Fitting an antibody to a DUF1858 domain-containing protein

This site poses a problem of mixed chemistry. Its largely helical surface sets greasy methionine, valine and leucine side chains among lysines and glutamates, so a binder must cover hydrocarbon without stranding charges away from water.

The target is a DUF1858 domain-containing protein, possibly just one domain of it: MAKITKDMQLKEIISKYPEIAQELQKMGLGCVGCFAAQFETLEQGLRVHGMNVDDVVKKLNETLNEDEE

The starting binder is an antibody Fv: VH: EVQLVESGAEVKKPGASVKVSCKASGYTFTSSMIHWVRQAPGQRLEWMGWILIKLDLTKYSQKFQDRVTITRDTSASTAYMELSSLRSEDTAIYYCAREELLPTESGGGGGAYAIAYWGQGTLVTVSS VL: QSALTQPASVSGSPGQSITISCTGTSSDVGRYKYISWFQQHPGKAPKLMLYDVSSRPSGVSSRFSGSKSGNTASLTISGLQAEDEADYYCSSGLSTGDYVFGGGTKLTVL

Predicted complex (target, then binder):
């Protein structure tokens, strides 16, 4: 089961997965204070960055599965 | 202390490739975004691309995207930039630089990302 | 994509204040607090002087200050000293994730 999906809002991912939130913020995604970005989905942000949505979603979920405690 | 140490100077012929390394120390390598920036003699700084080390995710400048490849080896704490099909115009100093979260003086707490640490630069000379 | 616009050169006398401008569009300077300023002496790597428009890294003199108005960011150096003679670059992150530098400004201290 994928923890992160392309249809999730960026603010939801940021709230739920702090380690992913840092990576998204470094690449300029998930500007929560920006009016236009408040309801933006992961897919929408990635397409603005010209990135392959499926590849990035896969990498994000792999990163979450590799995070051990 | 944070350090970025780049590989030594290179002399290349037109049409060849070059791969510059950037060994990081003094911080958790996987927590960083590494930028590559070049500067031809007497010219401006020119951004080439970045890599998010943890995700192995890259973004390239449109100018270089057909010739540049940025990679990393987490076990060696090292990033690489490879530029192919070299021309004399590619003669430049190539820098790696680390983006870091720095505190801000405005309230609200979060901080801001900035390119705070630079390697010493690698001179690549392309001549016939 | 175009570079941020900076004056090619500025000059001042010791003790004076000078200001270097960096002009872009609303998608870079005007919209985002991604503005940084770098100092570069000949033969050296750039050094971060200001980030987030006006914040100073540890170890950078308070003589260096920054501001932004509309699409123009400014670096001001007060109490100008001989060692301030260098090239200065502004930079910004773009909404696309790209990064951009200004064309650079040579500061001469007379």
């Amino acid at each position: 089961m994928a923890k992160i999906t392309k249809d999730m809002q960026l603010k939801e991912i940021i709230s739920k997965y702090p380690e992913i939130a840092q990576e998204l913020q470094k690449m300029g995604l998930g500007c929560v204070g920006c009016f236009a970005a408040q309801f933006e989905t992961l897919e929408q942000g990635l397409r603005v960055h010209g990135m392959n949505v499926d590849d990035v979603v896969k990498k994000l979920n792999e990163t979450l599965n590799e995070d051990e405690e | 202390e944070v350090q970025l140490v780049e590989s030594g100077a290179e002399v290349k012929k037109p049409g060849a490739s070059v791969k510059v390394s950037c060994k990081a120390s003094g911080y958790t390598f996987t927590s960083s975004m590494i930028h590559w920036v070049r500067q031809a003699p007497g010219q401006r700084l020119e951004w080439m691309g970045w890599i998010l080390i943890k995700l192995d995710l890259t973004k390239y400048s449109q100018k270089f995207q057909d010739r540049v490849t940025i990679t990393r080896d987490t076990s060696a704490s090292t990033a690489y930039m490879e530029l192919s099909s070299l021309r004399s115009e590619d003669t430049a100093i190539y820098y790696c630089a680390r983006e870091e979260l720095l505190p801000t003086e405005s309230g609200g707490g979060g901080g801001a990302y900035a390119i705070a640490y630079w390697g010493q630069g690698t001179l690549v000379t392309v001549s016939s | 994509q175009s570079a941020l616009t900076q004056p090619a050169s500025v000059s001042g006398s010791p003790g004076q204040s000078i200001t270097i401008s960096c002009t872009g569009t609303s998608s870079d300077v005007g919209r985002y607090k991604y503005i940084s300023w770098f100092q570069q002496h000949p033969g050296k790597a750039p050094k971060l002087m200001l980030y987030d428009v006006s914040s100073r890294p540890s170890g950078v003199s308070s003589r260096f200050s920054g501001s932004k108005s509309g699409n123009t960011a400014s670096l001001t150096i007060s109490g100008l000293q001989a060692e301030d003679e260098a090239d200065y670059y502004c930079s910004s992150g773009l909404s696309t994730g790209d990064y951009v530098f200004g064309g650079g400004t040579k500061l001469t201290v007379l």

All structures and effects here are inferred from a structure prediction model's scoring of the interface, not measured. Numbering runs sequentially along each chain. Antibody residues are marked heavy or light, and the rest are the target's. Each candidate is built on and compared with the reference, the best design so far.

Problem: What follows from light valine 29 to glycine and light serine 95 to tyrosine?

Solution: Predicted affinity is higher, and this becomes the reference. Light Ser95 only grazes Val48 and His49, whereas tyrosine rests against Val48, plausibly covering its hydrocarbon. Heavy Tyr113 also gains Gln25. Light position 29 makes no steady contact, but its share cannot be separated.

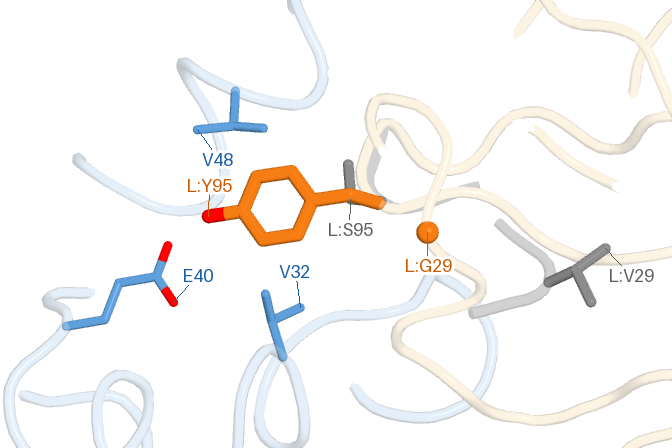
Light serine 95 to tyrosine and valine 29 to glycine, with Val32, Glu40 and Val48 (old side chains gray, new orange, target blue). The close-ups each come from a single predicted structure, whose polar contacts are dashed; the text counts only contacts that most of the models share.

Problem: How do heavy serine 32 to aspartate, tryptophan 50 to valine and glutamate 99 to glutamine fare?

Solution: The predicted effect is negative. Heavy Trp50 in CDR-H2 lies against Met27 and Met51, while valine, probably too small, merely brushes Met27. The other replacements lose faint contacts with Lys26.

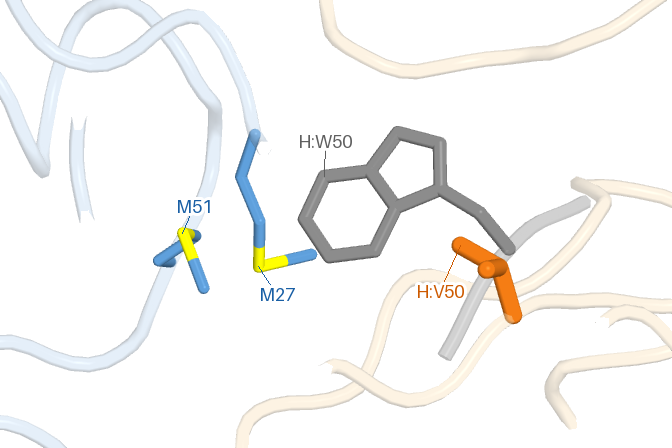
Heavy tryptophan 50 to valine, with Met27 and Met51.

Problem: What about heavy leucine 55 to isoleucine with light arginine 31 to asparagine?

Solution: Predicted affinity is essentially unchanged, so the reference stays. Isoleucine, equally large and greasy, keeps leucine's contacts with Glu23, Leu60 and Thr63. Neither residue at light position 31 steadily touches the target.

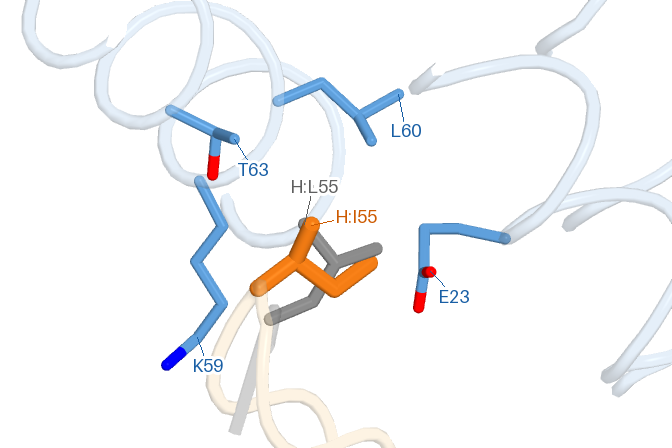
Heavy leucine 55 to isoleucine, with Glu23, Lys59, Leu60 and Thr63.

Problem: What comes of heavy threonine 58 to isoleucine, heavy lysine 59 to tyrosine and light tyrosine 95 to leucine?

Solution: The candidate is inferior by the score. Heavy position 59 keeps Met51 but loses His49, and heavy position 58 no longer skims Met51. Light Leu95 hardly reaches Val48. Any of these losses could contribute.

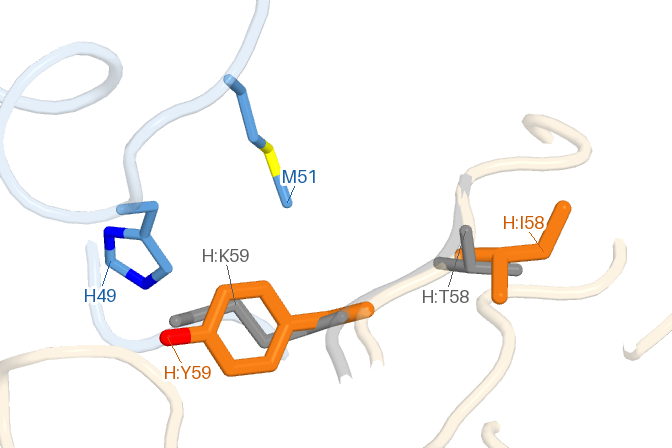
Heavy lysine 59 to tyrosine and threonine 58 to isoleucine, with His49 and Met51.

Problem: How do heavy lysine 54 to proline, leucine 55 to tyrosine and leucine 57 to arginine perform?

Solution: Predicted affinity is far lower, and no reliable pose emerges. In the reference, heavy Lys54 forms a salt bridge with Asp67, heavy Leu55 meets Leu60, and heavy Leu57 meets Val56. Proline cannot make that bridge, and arginine may bring charge onto a nonpolar surface.

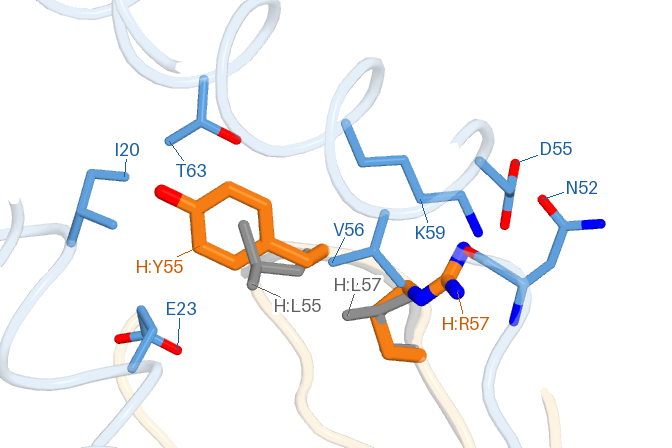
Heavy leucine 55 to tyrosine and leucine 57 to arginine, overlaid on the reference pose near Glu23, Val56 and Lys59.

Problem: What happens with heavy serine 32 to tyrosine, heavy leucine 52 to arginine and light arginine 31 to tyrosine?

Solution: These are expected to reduce affinity sharply, and the binder cannot be placed with confidence. Heavy Leu52 normally nestles against Glu23, Lys26 and Met27, where a long, charged arginine may fit poorly. The other two positions had little or no contact.

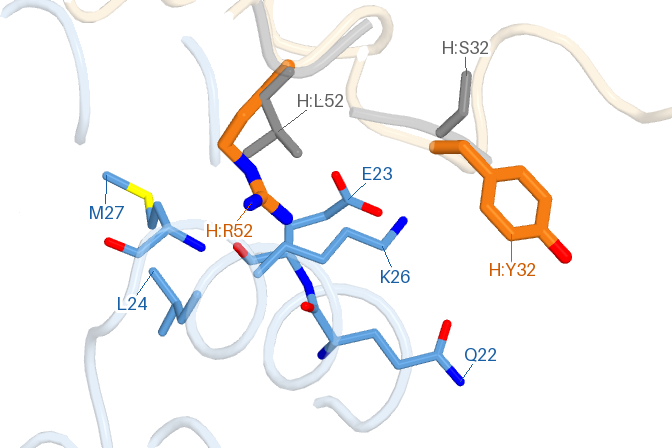
Heavy leucine 52 to arginine and serine 32 to tyrosine, overlaid on the reference pose near Glu23, Lys26 and Met27.

Problem: And heavy serine 32 to arginine, heavy leucine 52 to threonine and light arginine 31 to tryptophan?

Solution: The predicted effect is strongly negative. Heavy Thr52 keeps Met27 but loses Glu23 and Lys26, suggesting that leucine's nonpolar reach matters. Heavy Tyr113 loses Gln25, while the other replacements add no contact.

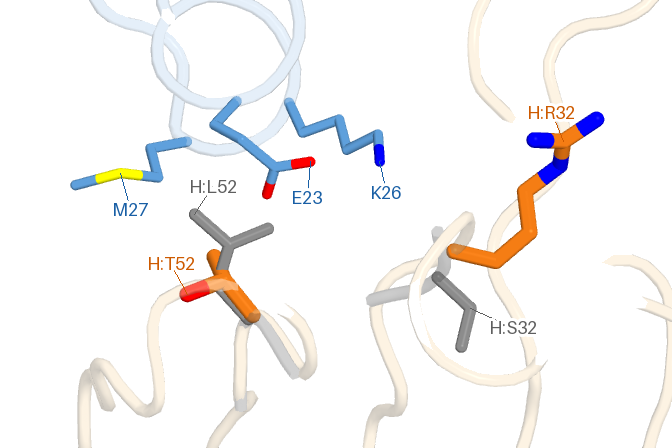
Heavy leucine 52 to threonine and serine 32 to arginine, with Glu23, Lys26 and Met27.

Problem: What results from heavy leucine 57 to proline, heavy threonine 58 to histidine and light tyrosine 32 to histidine?

Solution: The candidate is far inferior by the score, with no dependable pose. Proline removes the leucine lying against Val56 and may distort CDR-H2, though the histidines could also contribute.

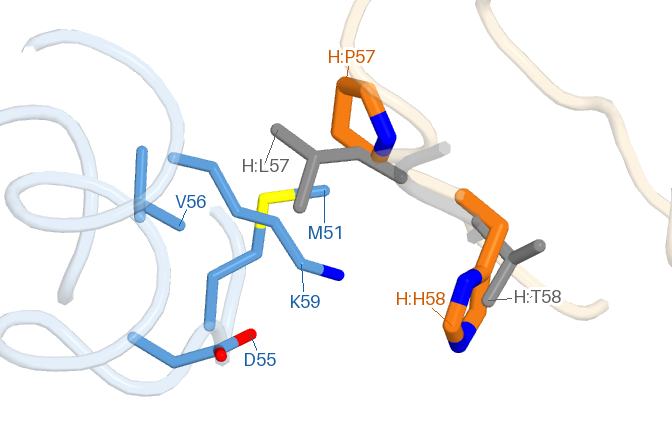
Heavy leucine 57 to proline and threonine 58 to histidine, overlaid on the reference pose near Met51 and Val56.

Problem: How do heavy methionine 33 to leucine, heavy alanine 112 to isoleucine and light lysine 33 to leucine compare?

Solution: They are expected to enhance affinity and are carried forward. Heavy Leu33 keeps methionine's contact with Lys26, and light position 33 stays off the target. Heavy Ile112 now grazes Gln25, and heavy Gly111 gains a backbone hydrogen bond to it, so CDR-H3 may be better seated.

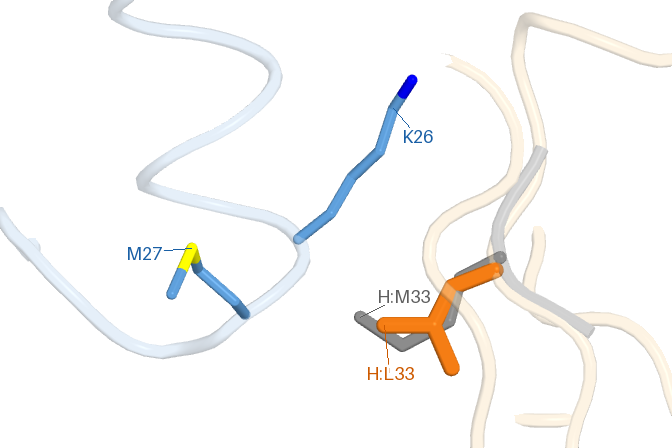
Heavy methionine 33 to leucine, with Lys26 and Met27.

Problem: What do heavy glutamate 99 to aspartate, heavy glycine 110 to glutamine and light tyrosine 32 to asparagine do?

Solution: The predicted effect is positive, making this the reference. Contacts do not explain it: heavy position 99 still only skims Lys26, and the others have no steady partner before or after.

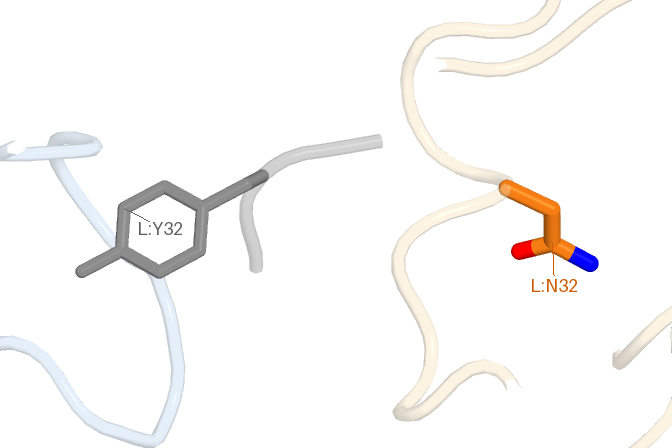
Light tyrosine 32 to asparagine, with the old binder overlaid on the new pose.

Problem: What follows from heavy glycine 111 to alanine, heavy tyrosine 113 to histidine and light tyrosine 95 to lysine?

Solution: Predicted affinity is lower. Heavy Ala111 preserves the bond to Gln25. Heavy His113 keeps Lys26 and trades packing against Gln25 for a hydrogen bond to its backbone, while light Lys95 scarcely touches Val48. The lost packing may outweigh the new bond.

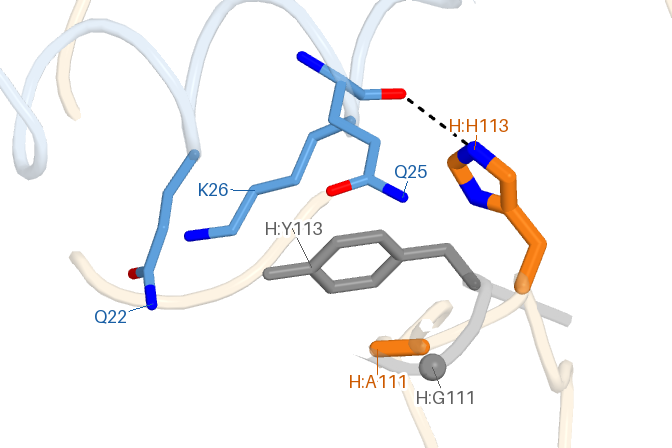
Heavy tyrosine 113 to histidine and glycine 111 to alanine, with Gln25 and Lys26.

Problem: What about heavy leucine 57 to methionine with heavy threonine 58 to valine?

Solution: The pair is inferior by the score. Heavy Met57 retains Met27, Met51 and Val56 and adds Lys59, and heavy Val58 still brushes Met51. However, heavy Leu55 stops packing against target Lys59, and heavy Lys59 loses Met51, so the cost may fall on neighbors.

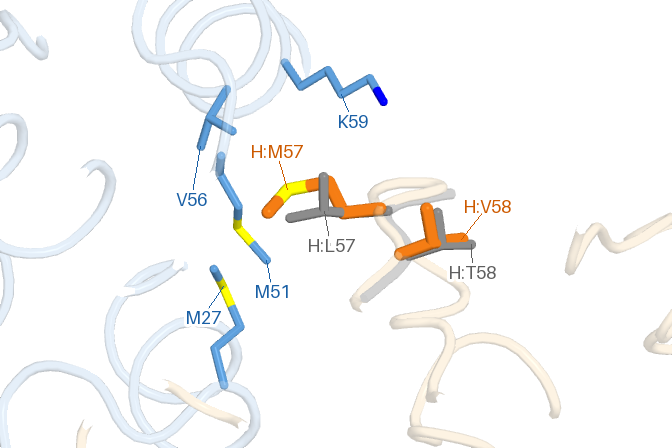
Heavy leucine 57 to methionine and threonine 58 to valine, with Met27, Met51, Val56 and Lys59.

Problem: How do heavy serine 32 to glutamine, heavy glycine 111 to glutamate and light arginine 31 to threonine fare?

Solution: Predicted affinity is much lower. Heavy Glu111 loses the backbone bond to Gln25, perhaps because a larger, charged side chain shifts the loop. Light position 31 gives up faint contacts with Gly28, Cys31 and Cys34, while heavy position 32 still grazes Lys26.

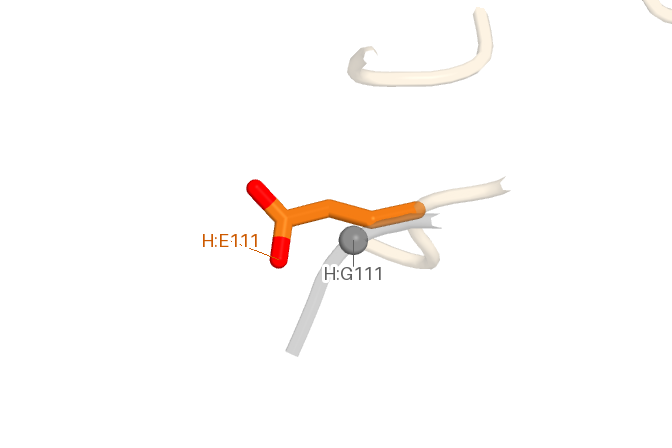
Heavy glycine 111 to glutamate.

Problem: What comes of heavy serine 32 to leucine and heavy aspartate 56 to serine?

Solution: The predicted effect is neutral, and neither is kept. Heavy position 56 bonds to target Lys59 through backbone, which serine preserves. Heavy Leu32, like serine, hardly meets Lys26.

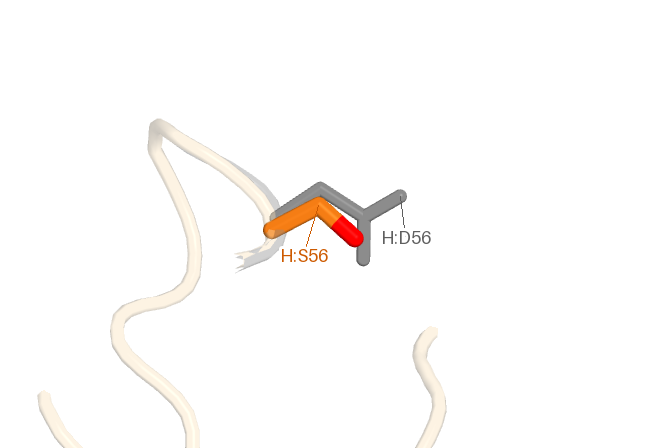
Heavy aspartate 56 to serine.

Problem: What happens with heavy leucine 33 to tyrosine, leucine 52 to asparagine and lysine 59 to arginine?

Solution: The predicted effect is severely negative, leaving no trustworthy pose. Both leucines lay against Lys26, where tyrosine may be too bulky and asparagine too polar. Heavy Lys59's hydrogen bond to the His49 backbone is also at stake.

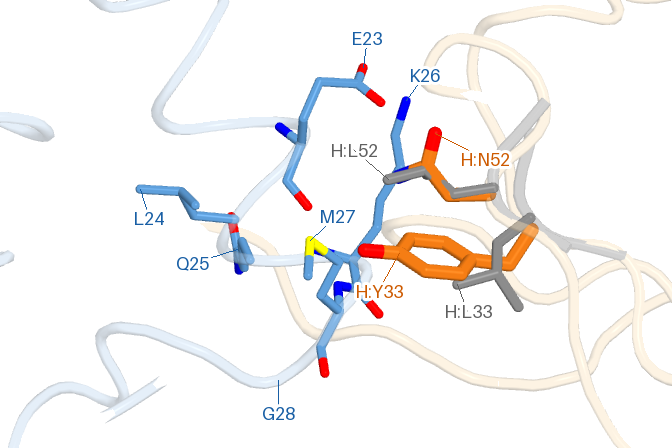
Heavy leucine 33 to tyrosine and leucine 52 to asparagine, overlaid on the reference pose near Glu23, Lys26 and Met27.

Problem: How do heavy leucine 55 to isoleucine, heavy leucine 57 to isoleucine and light tyrosine 95 to isoleucine perform?

Solution: They are expected to reduce affinity greatly. Heavy Ile57 swaps Met27 for Lys59, and light Ile95 only grazes Val48 and His49. Heavy Ile55 exchanges packing and a backbone bond at Lys59 for Glu23, Leu60 and Thr63. That replacement appeared harmless on an earlier reference, which casts suspicion on the other two without settling the matter.

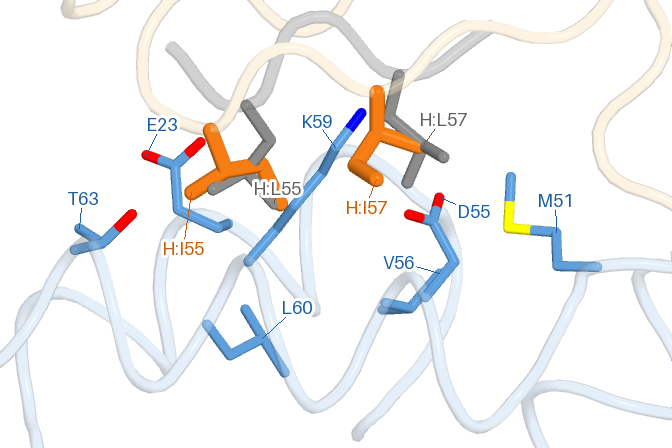
Heavy leucines 55 and 57 to isoleucine, with Glu23, Met51, Val56 and Lys59.

Problem: What results from heavy leucine 57 to glutamate, lysine 59 to asparagine and tyrosine 113 to leucine?

Solution: Predicted affinity is far lower, with no convincing pose. Glutamate would bring charge to Met27, Met51 and Val56, asparagine may fall short of His49, and leucine removes the ring lying against Gln25 and Lys26.

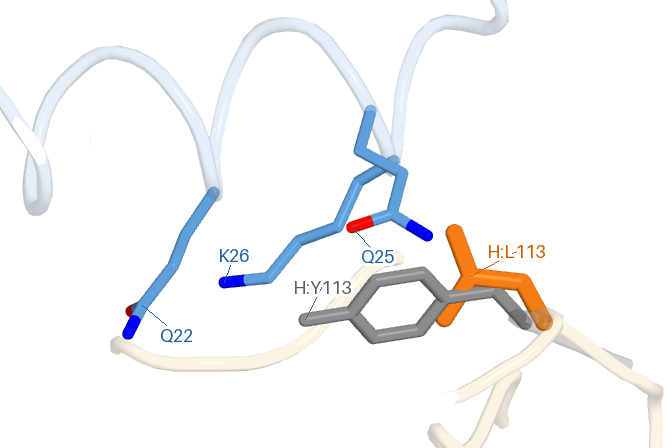
Heavy tyrosine 113 to leucine, overlaid on the reference pose near Gln22, Gln25 and Lys26.

The best design carries heavy Leu33, Asp99, Gln110 and Ile112 with light Gly29, Asn32, Leu33 and Tyr95. Its predicted affinity is far higher than the start's, and its modelled interface is moderately confident.

Its sequence is: VH: EVQLVESGAEVKKPGASVKVSCKASGYTFTSSLIHWVRQAPGQRLEWMGWILIKLDLTKYSQKFQDRVTITRDTSASTAYMELSSLRSEDTAIYYCARDELLPTESGGGQGIYAIAYWGQGTLVTVSS VL: QSALTQPASVSGSPGQSITISCTGTSSDGGRNLYISWFQQHPGKAPKLMLYDVSSRPSGVSSRFSGSKSGNTASLTISGLQAEDEADYYCSSGLYTGDYVFGGGTKLTVL

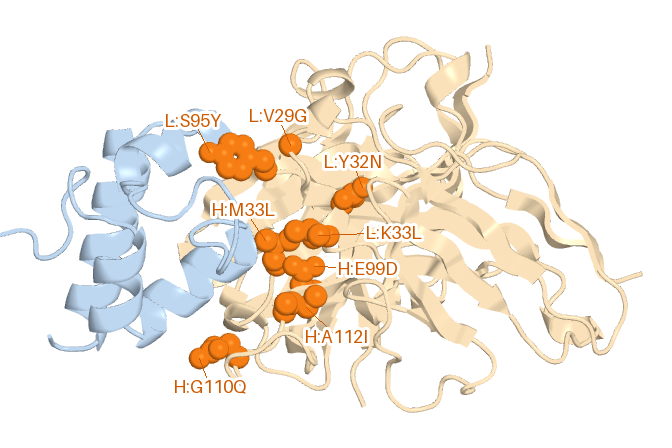
The final complex, target pale blue and binder pale orange, with changed side chains as orange spheres.

Because replacements came in groups, lessons about single positions remain inferences. The predictions favor a nonpolar CDR-H2 core: heavy Trp50 over Met27 and Met51, heavy Leu52 against Glu23, Lys26 and Met27, and heavy Leu57 against Met27, Met51 and Val56. Around it they favor heavy Leu33 at Lys26, heavy Lys59 reaching His49, and aromatic rings from light Tyr95 at Val48 and heavy Tyr113 at Gln25 and Lys26. A small residue at heavy position 111 preserves the bond to Gln25, while heavy positions 32 and 56 tolerate some change. The predictions argue against charge, proline or smaller side chains in the core, and against assuming that any greasy residue can stand in for heavy Leu57.